# An antibody Fv against a DUF6881 protein

The target is the DUF6881 domain-containing protein of Melghirimyces algeriensis: MRYILCHWIQEDLDEPVKIYSEVDEEGHELRKVEVYRDGTADYATQEVAVGQAGLALILFPSIEEINMDSETVAEEISPAEFKNIWKKYVG

The starting heavy and light chains, each numbered sequentially: VH: EVQLQQSGAELVRPGALVKLSCKASGFTSTLGLFHWVKQRPEQGLELIGWIVTYNGNTIYDPKFQDKASITADTSSNTAYLQLSSLTSEDTAVYYCARTSLFGGTYWGQGTTLTVSS VL: DIKMTQSPSSMSASLGESVTITCKASRDIRNQISWYQQKPWKSPKTLIYYAKNLDDGVPSRFSGSGSGQDYSLTISSLESDDTATYYCLQLTPDSGTFGSGTKLELK

Nothing here is measured in a lab: every structure and every effect comes from a computer prediction.

## Around the target's Ala53 to Leu59

We begin with two light-chain replacements, Asn53Lys and Leu91Met. Asn53 grazes target Ala49, Ala53 and Gly54, and Leu91 grazes Leu57. Predicted binding is essentially unchanged, so neither is kept. The pose shifts and Lys53 forms a salt bridge with target Glu15, but heavy Leu101 loses target Phe60, perhaps offsetting the gain.

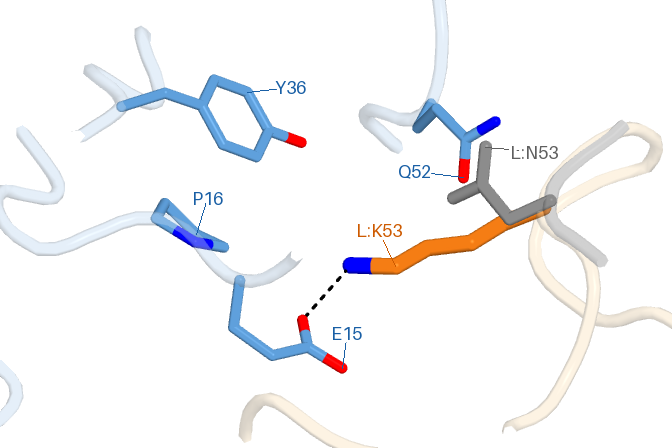
Light Asn53Lys near target Glu15 and Gln52, with the old side chain gray, the new one orange and the target blue. These views use one predicted model apiece and draw its polar contacts as dashes; the text counts only contacts that most of the models share.

Round two pairs light Leu91Met with heavy Leu33Ala, where the leucine rests against target Ile58. This comes out ahead in the prediction and becomes the running best. Both new residues touch the target only faintly, but light Pro93 gains target Leu57 and light Asp94 hydrogen-bonds to target His28. Less bulk may let the neighboring loops settle closer.

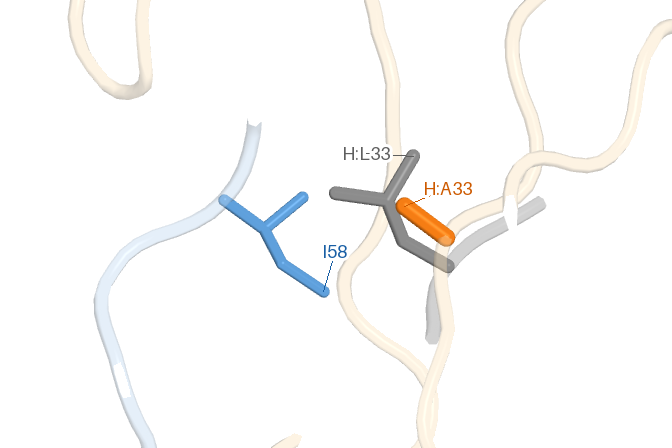
Heavy Leu33Ala beside target Ile58.

Next come heavy Asn55Asp, at a residue just brushing target Glu65, and light Pro93Glu, at one nestled against target His28 and Leu57 through Leu59. The pair is expected to hurt and is dropped. Asp55 puts a negative charge near Glu65, while Glu93 keeps only Leu59. Repulsion and lost hydrophobic contact are both plausible costs.

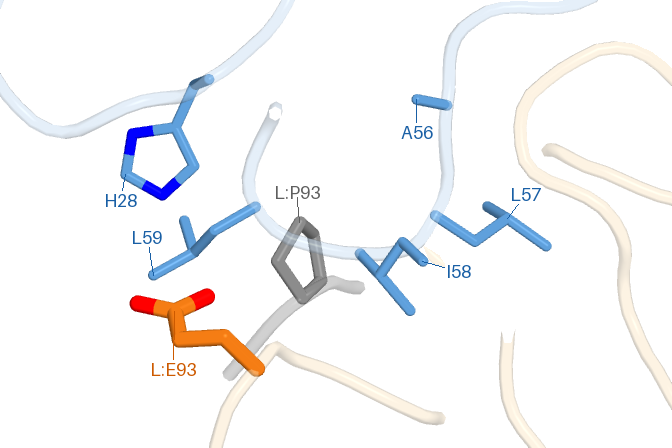
Light Pro93Glu with target His28 and Leu57 through Leu59.

## Heavy CDR3 and light CDR2

Round four tries heavy Leu101Tyr and light Tyr50Lys. Leu101 lies against target Ile58, Phe60 and Pro61, and Tyr50 against Ala49, Gly54 and Leu55. Predicted binding is far weaker, and we discard both. The complex is too uncertain to read contacts from, so the cause stays open.

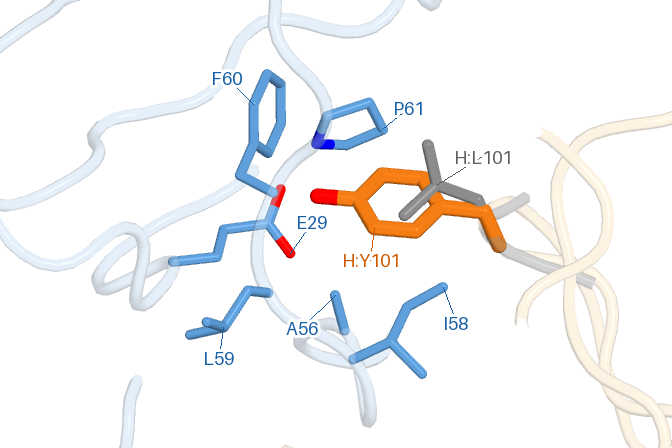
Heavy Leu101Tyr near target Ile58, Phe60 and Pro61.

Now light Asn53Lys returns, alongside heavy Thr99His. Here Asn53 hydrogen-bonds to the backbone of target Ala53, and Thr99 touches target Leu57. Predicted binding is stronger, and both join the running best. Lys53 again pairs with Glu15, while the larger His99 spans Leu57 and Ile58. That salt bridge brought no net gain in round one, so histidine or the changed background may matter, though neither is isolated.

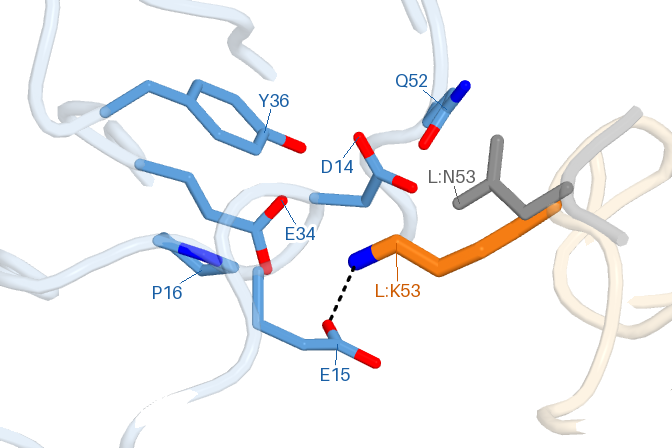
Light Asn53Lys among target Glu15, Glu34 and Gln52.

Round six makes heavy Ser100Tyr and Leu101Met. The serine has no stable contact, and the leucine meets target Ile58 and Pro61. Together they are expected to help, and we carry both forward. Tyr100 skims target Trp8, Glu71 and Thr72, Met101 lies against Phe60 and Pro61, and light Lys53 adds a salt bridge to target Glu34. Flexible methionine may fit this hydrophobic patch more closely, though tyrosine could also contribute.

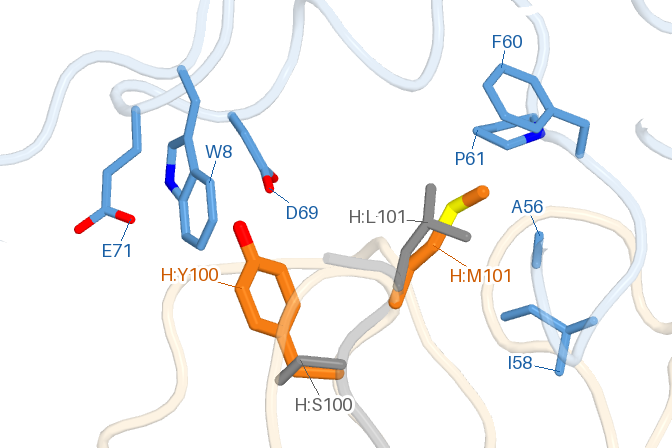
Heavy Ser100Tyr and Leu101Met near target Trp8, Phe60, Pro61 and Glu71.

Then we have light Tyr50Gly and Lys53Gln. Tyr50 covers target Gly54, Leu55 and Leu57 and hydrogen-bonds to the Leu55 backbone; Lys53 bridges Glu15 and Glu34. The design falls far behind in the prediction and is set aside. Gly50 makes no lasting contact, and Gln53 trades the salt bridges for a hydrogen bond to the target's Gly51 backbone. Losing the ring, the charge or both could explain it.

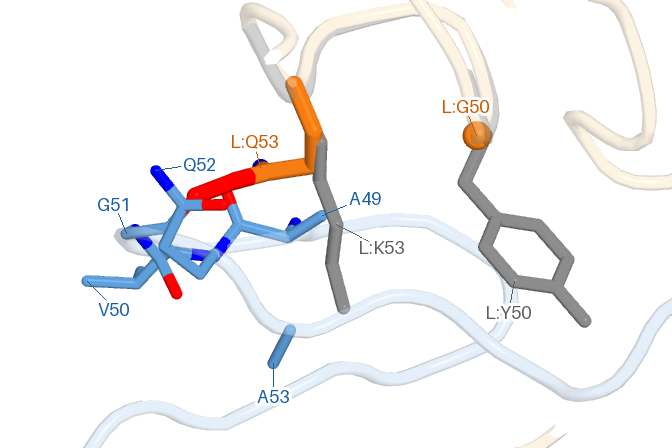
Light Tyr50Gly and Lys53Gln along target Ala49 through Ala53.

Round eight combines light Tyr50Ser, at that same ring, with heavy Phe102Asp, whose phenylalanine sits among target Cys6, Trp8, Ile19 and Thr72. Predicted binding weakens sharply, and the running best stands. In a shifted pose, Asp102 leaves that pocket and lies near the like-charged target Glu34, while Ser50 makes only glancing contact. Small polar groups probably cannot supply the surface these rings bury.

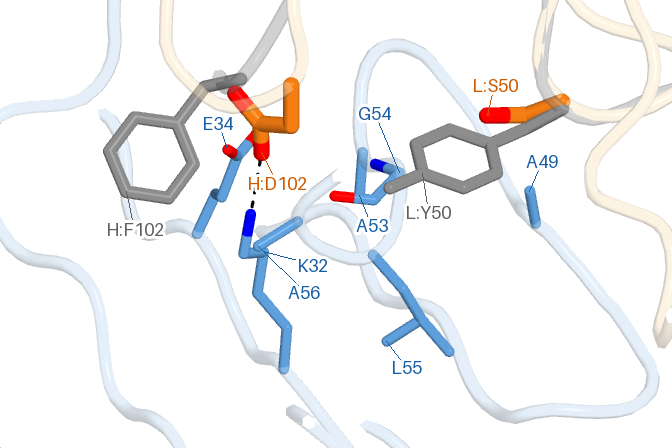
Heavy Phe102Asp and light Tyr50Ser near target Glu34, Gly54 and Leu55.

## Light CDR3 and the CDR1 loops

Round nine brings heavy Met101Leu, at the contact with target Phe60 and Pro61, and light Pro93Phe, at the contact with His28 and Leu57 through Leu59. These are expected to hurt considerably and are not kept. Both residues retain their partners, so their own contacts explain little. The pose moves, however, and heavy Ser29 loses its hydrogen bond to target Asp69. Proline may be needed to shape its loop.

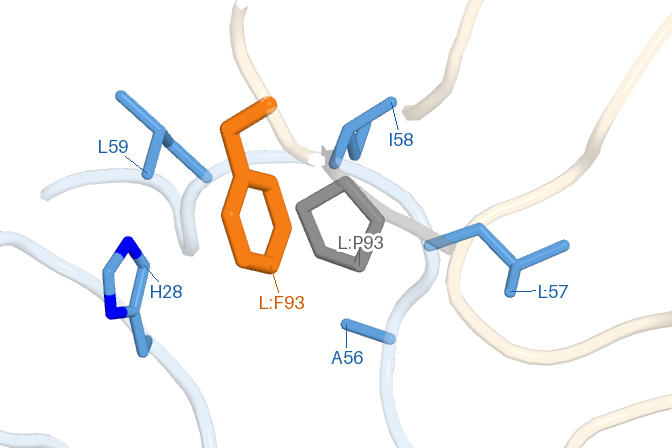
Light Pro93Phe against target His28 and Leu57 through Leu59.

We turn to light Arg30Tyr and Lys53Asn. Arg30 runs along target Gln46 through Val48, hydrogen-bonding to the Gln46 backbone, and Lys53 holds its salt bridges. The prediction puts this pair well behind, so it goes no further. The pose shifts, Tyr30 touches only Gln46, and Asn53 forms no salt bridge. Removing positive charge probably suits this acidic surface poorly.

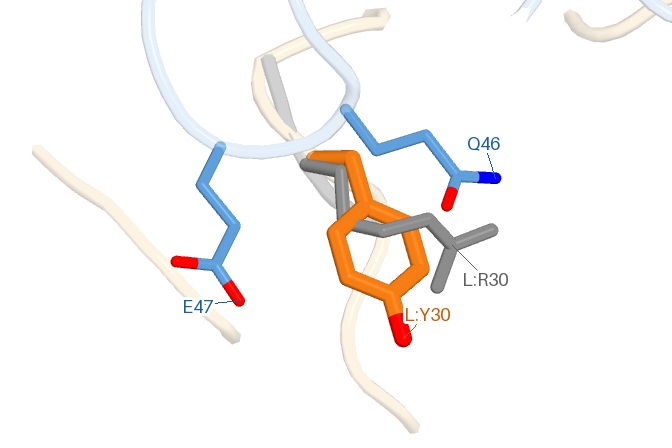
Light Arg30Tyr beside target Gln46 and Glu47.

Round eleven tests heavy Ser29Arg and light Asn31Asp. Ser29 hydrogen-bonds to target Asp69; Asn31 touches Ala49 and bonds to the backbone of Gly51 and Ala53. Predicted binding holds about level, leaving the running best in place. Arg29 gains a salt bridge with target Glu71, while Asp31 loses the backbone bonds. The effects may cancel.

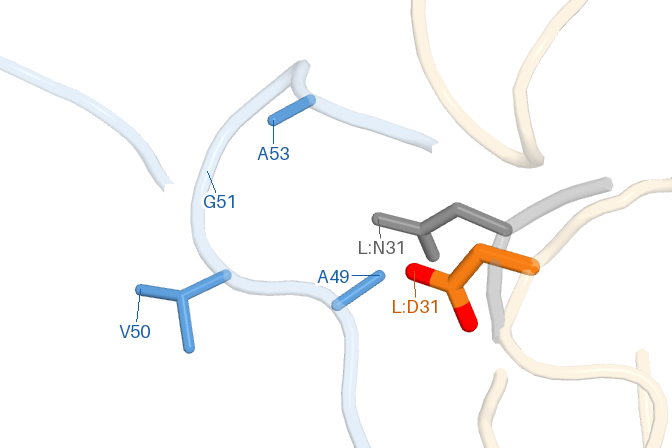
Light Asn31Asp near target Ala49, Gly51 and Ala53.

## Around the target's Leu57 to Glu71

Now for heavy Tyr54Asp and light Pro93Gln. Tyr54 lies across target Ile58 through Pro61 and Glu65, bonding to the Leu59 backbone, while Pro93 meets His28 and Leu57 through Leu59. Predicted binding is much weaker, and both are dropped. Asp54 keeps only Glu65, which should repel it. Gln93 bonds to the target's Ala56 backbone but gives up His28 and Leu59. Polar groups seem poor substitutes along this hydrophobic stretch.

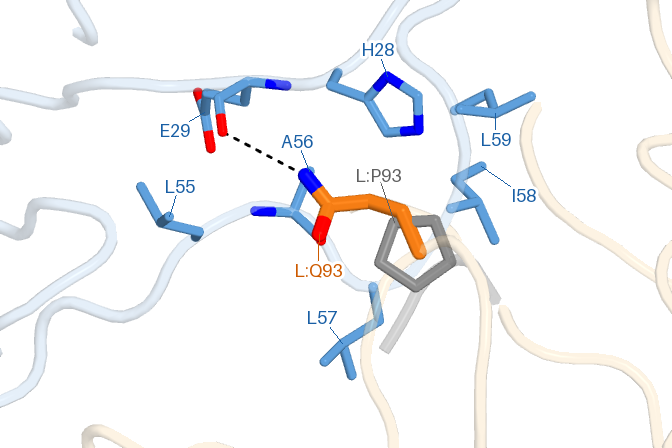
Light Pro93Gln with target His28 and Ala56 through Leu59.

Round thirteen takes heavy Tyr54Leu, at that same broad contact, with heavy Tyr100Asn, whose ring skims target Trp8, Glu71 and Thr72. This comes out far behind in the prediction and is left aside. Leu54 reaches only target Glu65, and Asn100 finds no steady partner. Hydrophobicity alone may not replace the reach and hydroxyl of Tyr54, although Tyr100 is lost too.

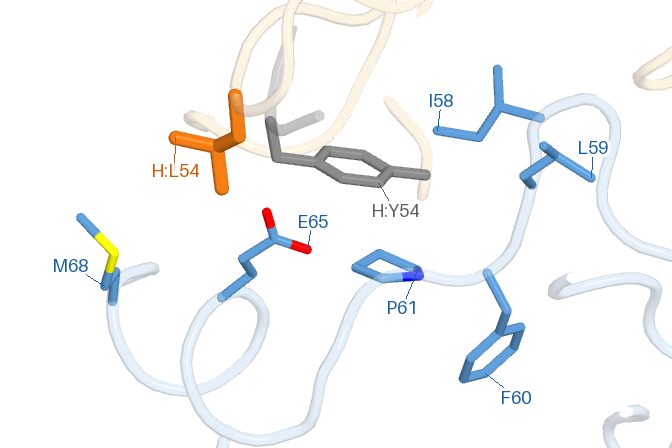
Heavy Tyr54Leu near target Leu59, Pro61 and Glu65.

Next are heavy Leu31Tyr and light Asn31Arg. The leucine sits against target Pro61, Ile66 and Asp69, and the asparagine against Ala49, Gly51 and Ala53. The pair is expected to hurt badly, so the running best stays. No reliable arrangement emerges; both side chains grow, but crowding is only a guess.

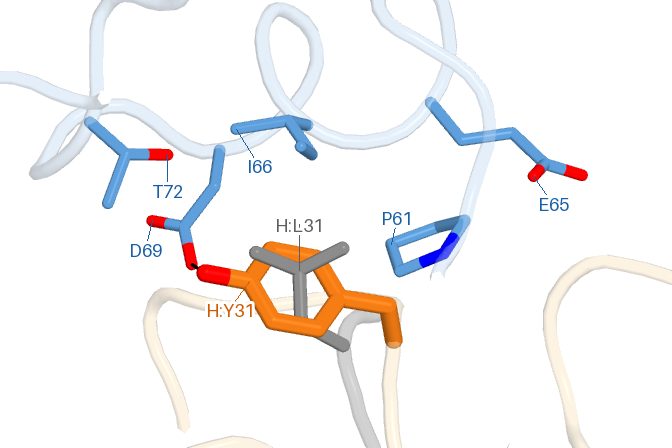
Heavy Leu31Tyr among target Pro61, Ile66 and Asp69.

Round fifteen makes heavy Tyr100Arg, at the light contact with target Trp8, Glu71 and Thr72, and light Met91Phe, beside target Leu57. Predicted binding drops steeply, and neither is retained. Arg100 finds no steady partner. Phe91 adds target Ile58, yet light Lys53 loses Glu34. The added ring may displace its neighbors, or Tyr100 may matter more than its faint contacts suggest.

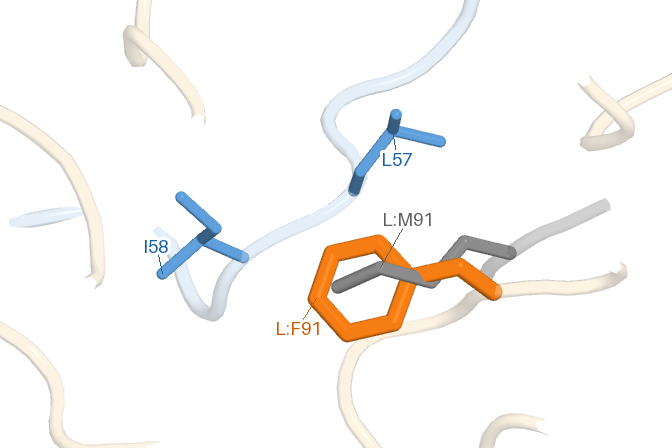
Light Met91Phe beside target Leu57 and Ile58.

Round sixteen pairs heavy Ser29Arg with heavy Leu31Phe. Ser29 bonds to target Asp69, and Leu31 touches Pro61, Ile66 and Asp69. The design lands far behind in the prediction and is not kept. Arg29 bridges Asp69 and Glu71, but Phe31 trades Asp69 for Glu65, and heavy Thr30 loses its backbone bond to Asp69. Since Arg29 was tolerated in round eleven, the bulkier ring is the likelier cause.

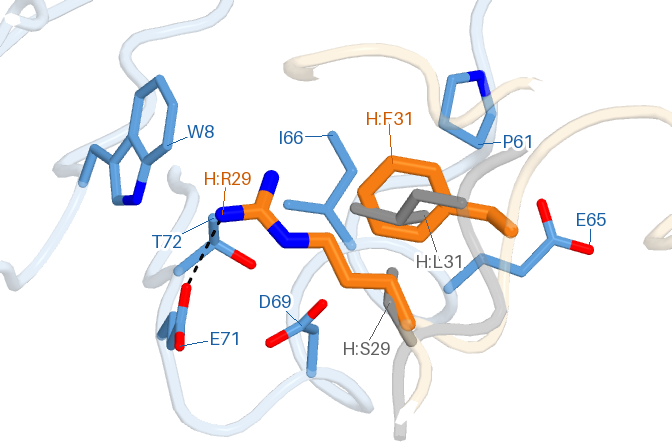
Heavy Ser29Arg and Leu31Phe near target Ile66, Asp69 and Glu71.

## The whole interface

The best design comes from round six, with a confidently modelled interface and far stronger predicted binding than the start. It carries heavy Leu33Ala, Thr99His, Ser100Tyr and Leu101Met, plus light Asn53Lys and Leu91Met.

Its sequence: VH: EVQLQQSGAELVRPGALVKLSCKASGFTSTLGAFHWVKQRPEQGLELIGWIVTYNGNTIYDPKFQDKASITADTSSNTAYLQLSSLTSEDTAVYYCARHYMFGGTYWGQGTTLTVSS VL: DIKMTQSPSSMSASLGESVTITCKASRDIRNQISWYQQKPWKSPKTLIYYAKKLDDGVPSRFSGSGSGQDYSLTISSLESDDTATYYCLQMTPDSGTFGSGTKLELK

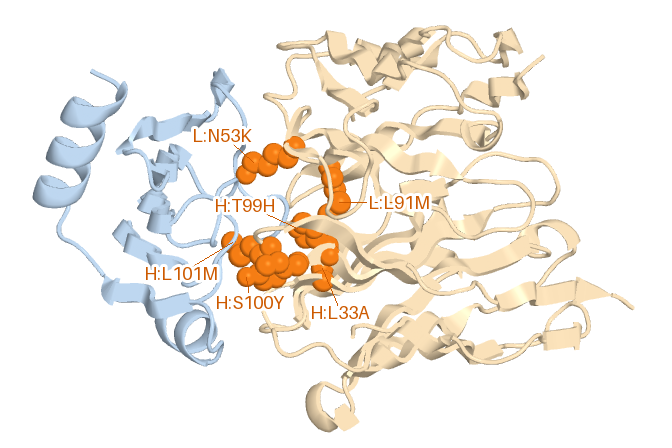
The final complex, with the target pale blue, the binder pale orange and changed side chains as orange spheres.

So what does this target want? Because replacements came in pairs, each preference is an inference. The predictions favor close coverage of the target's hydrophobic Leu55 to Pro61 stretch, with tyrosines at light 50 and heavy 54 that also bond to its backbone, proline at light 93, histidine at heavy 99 and methionine at heavy 101. They favor phenylalanine at heavy 102 and tyrosine at heavy 100 near target Trp8, and leucine at heavy 31 against target Ile66. On the polar side, they favor lysine at light 53 facing target Glu15 and Glu34, and arginine at light 30.

They disfavor acidic side chains near target Glu34 or Glu65, stripping away the aromatic rings, and adding rings at heavy 31 or light 91 and 93. An extra salt bridge is not enough to ensure stronger predicted binding when surrounding contacts are lost.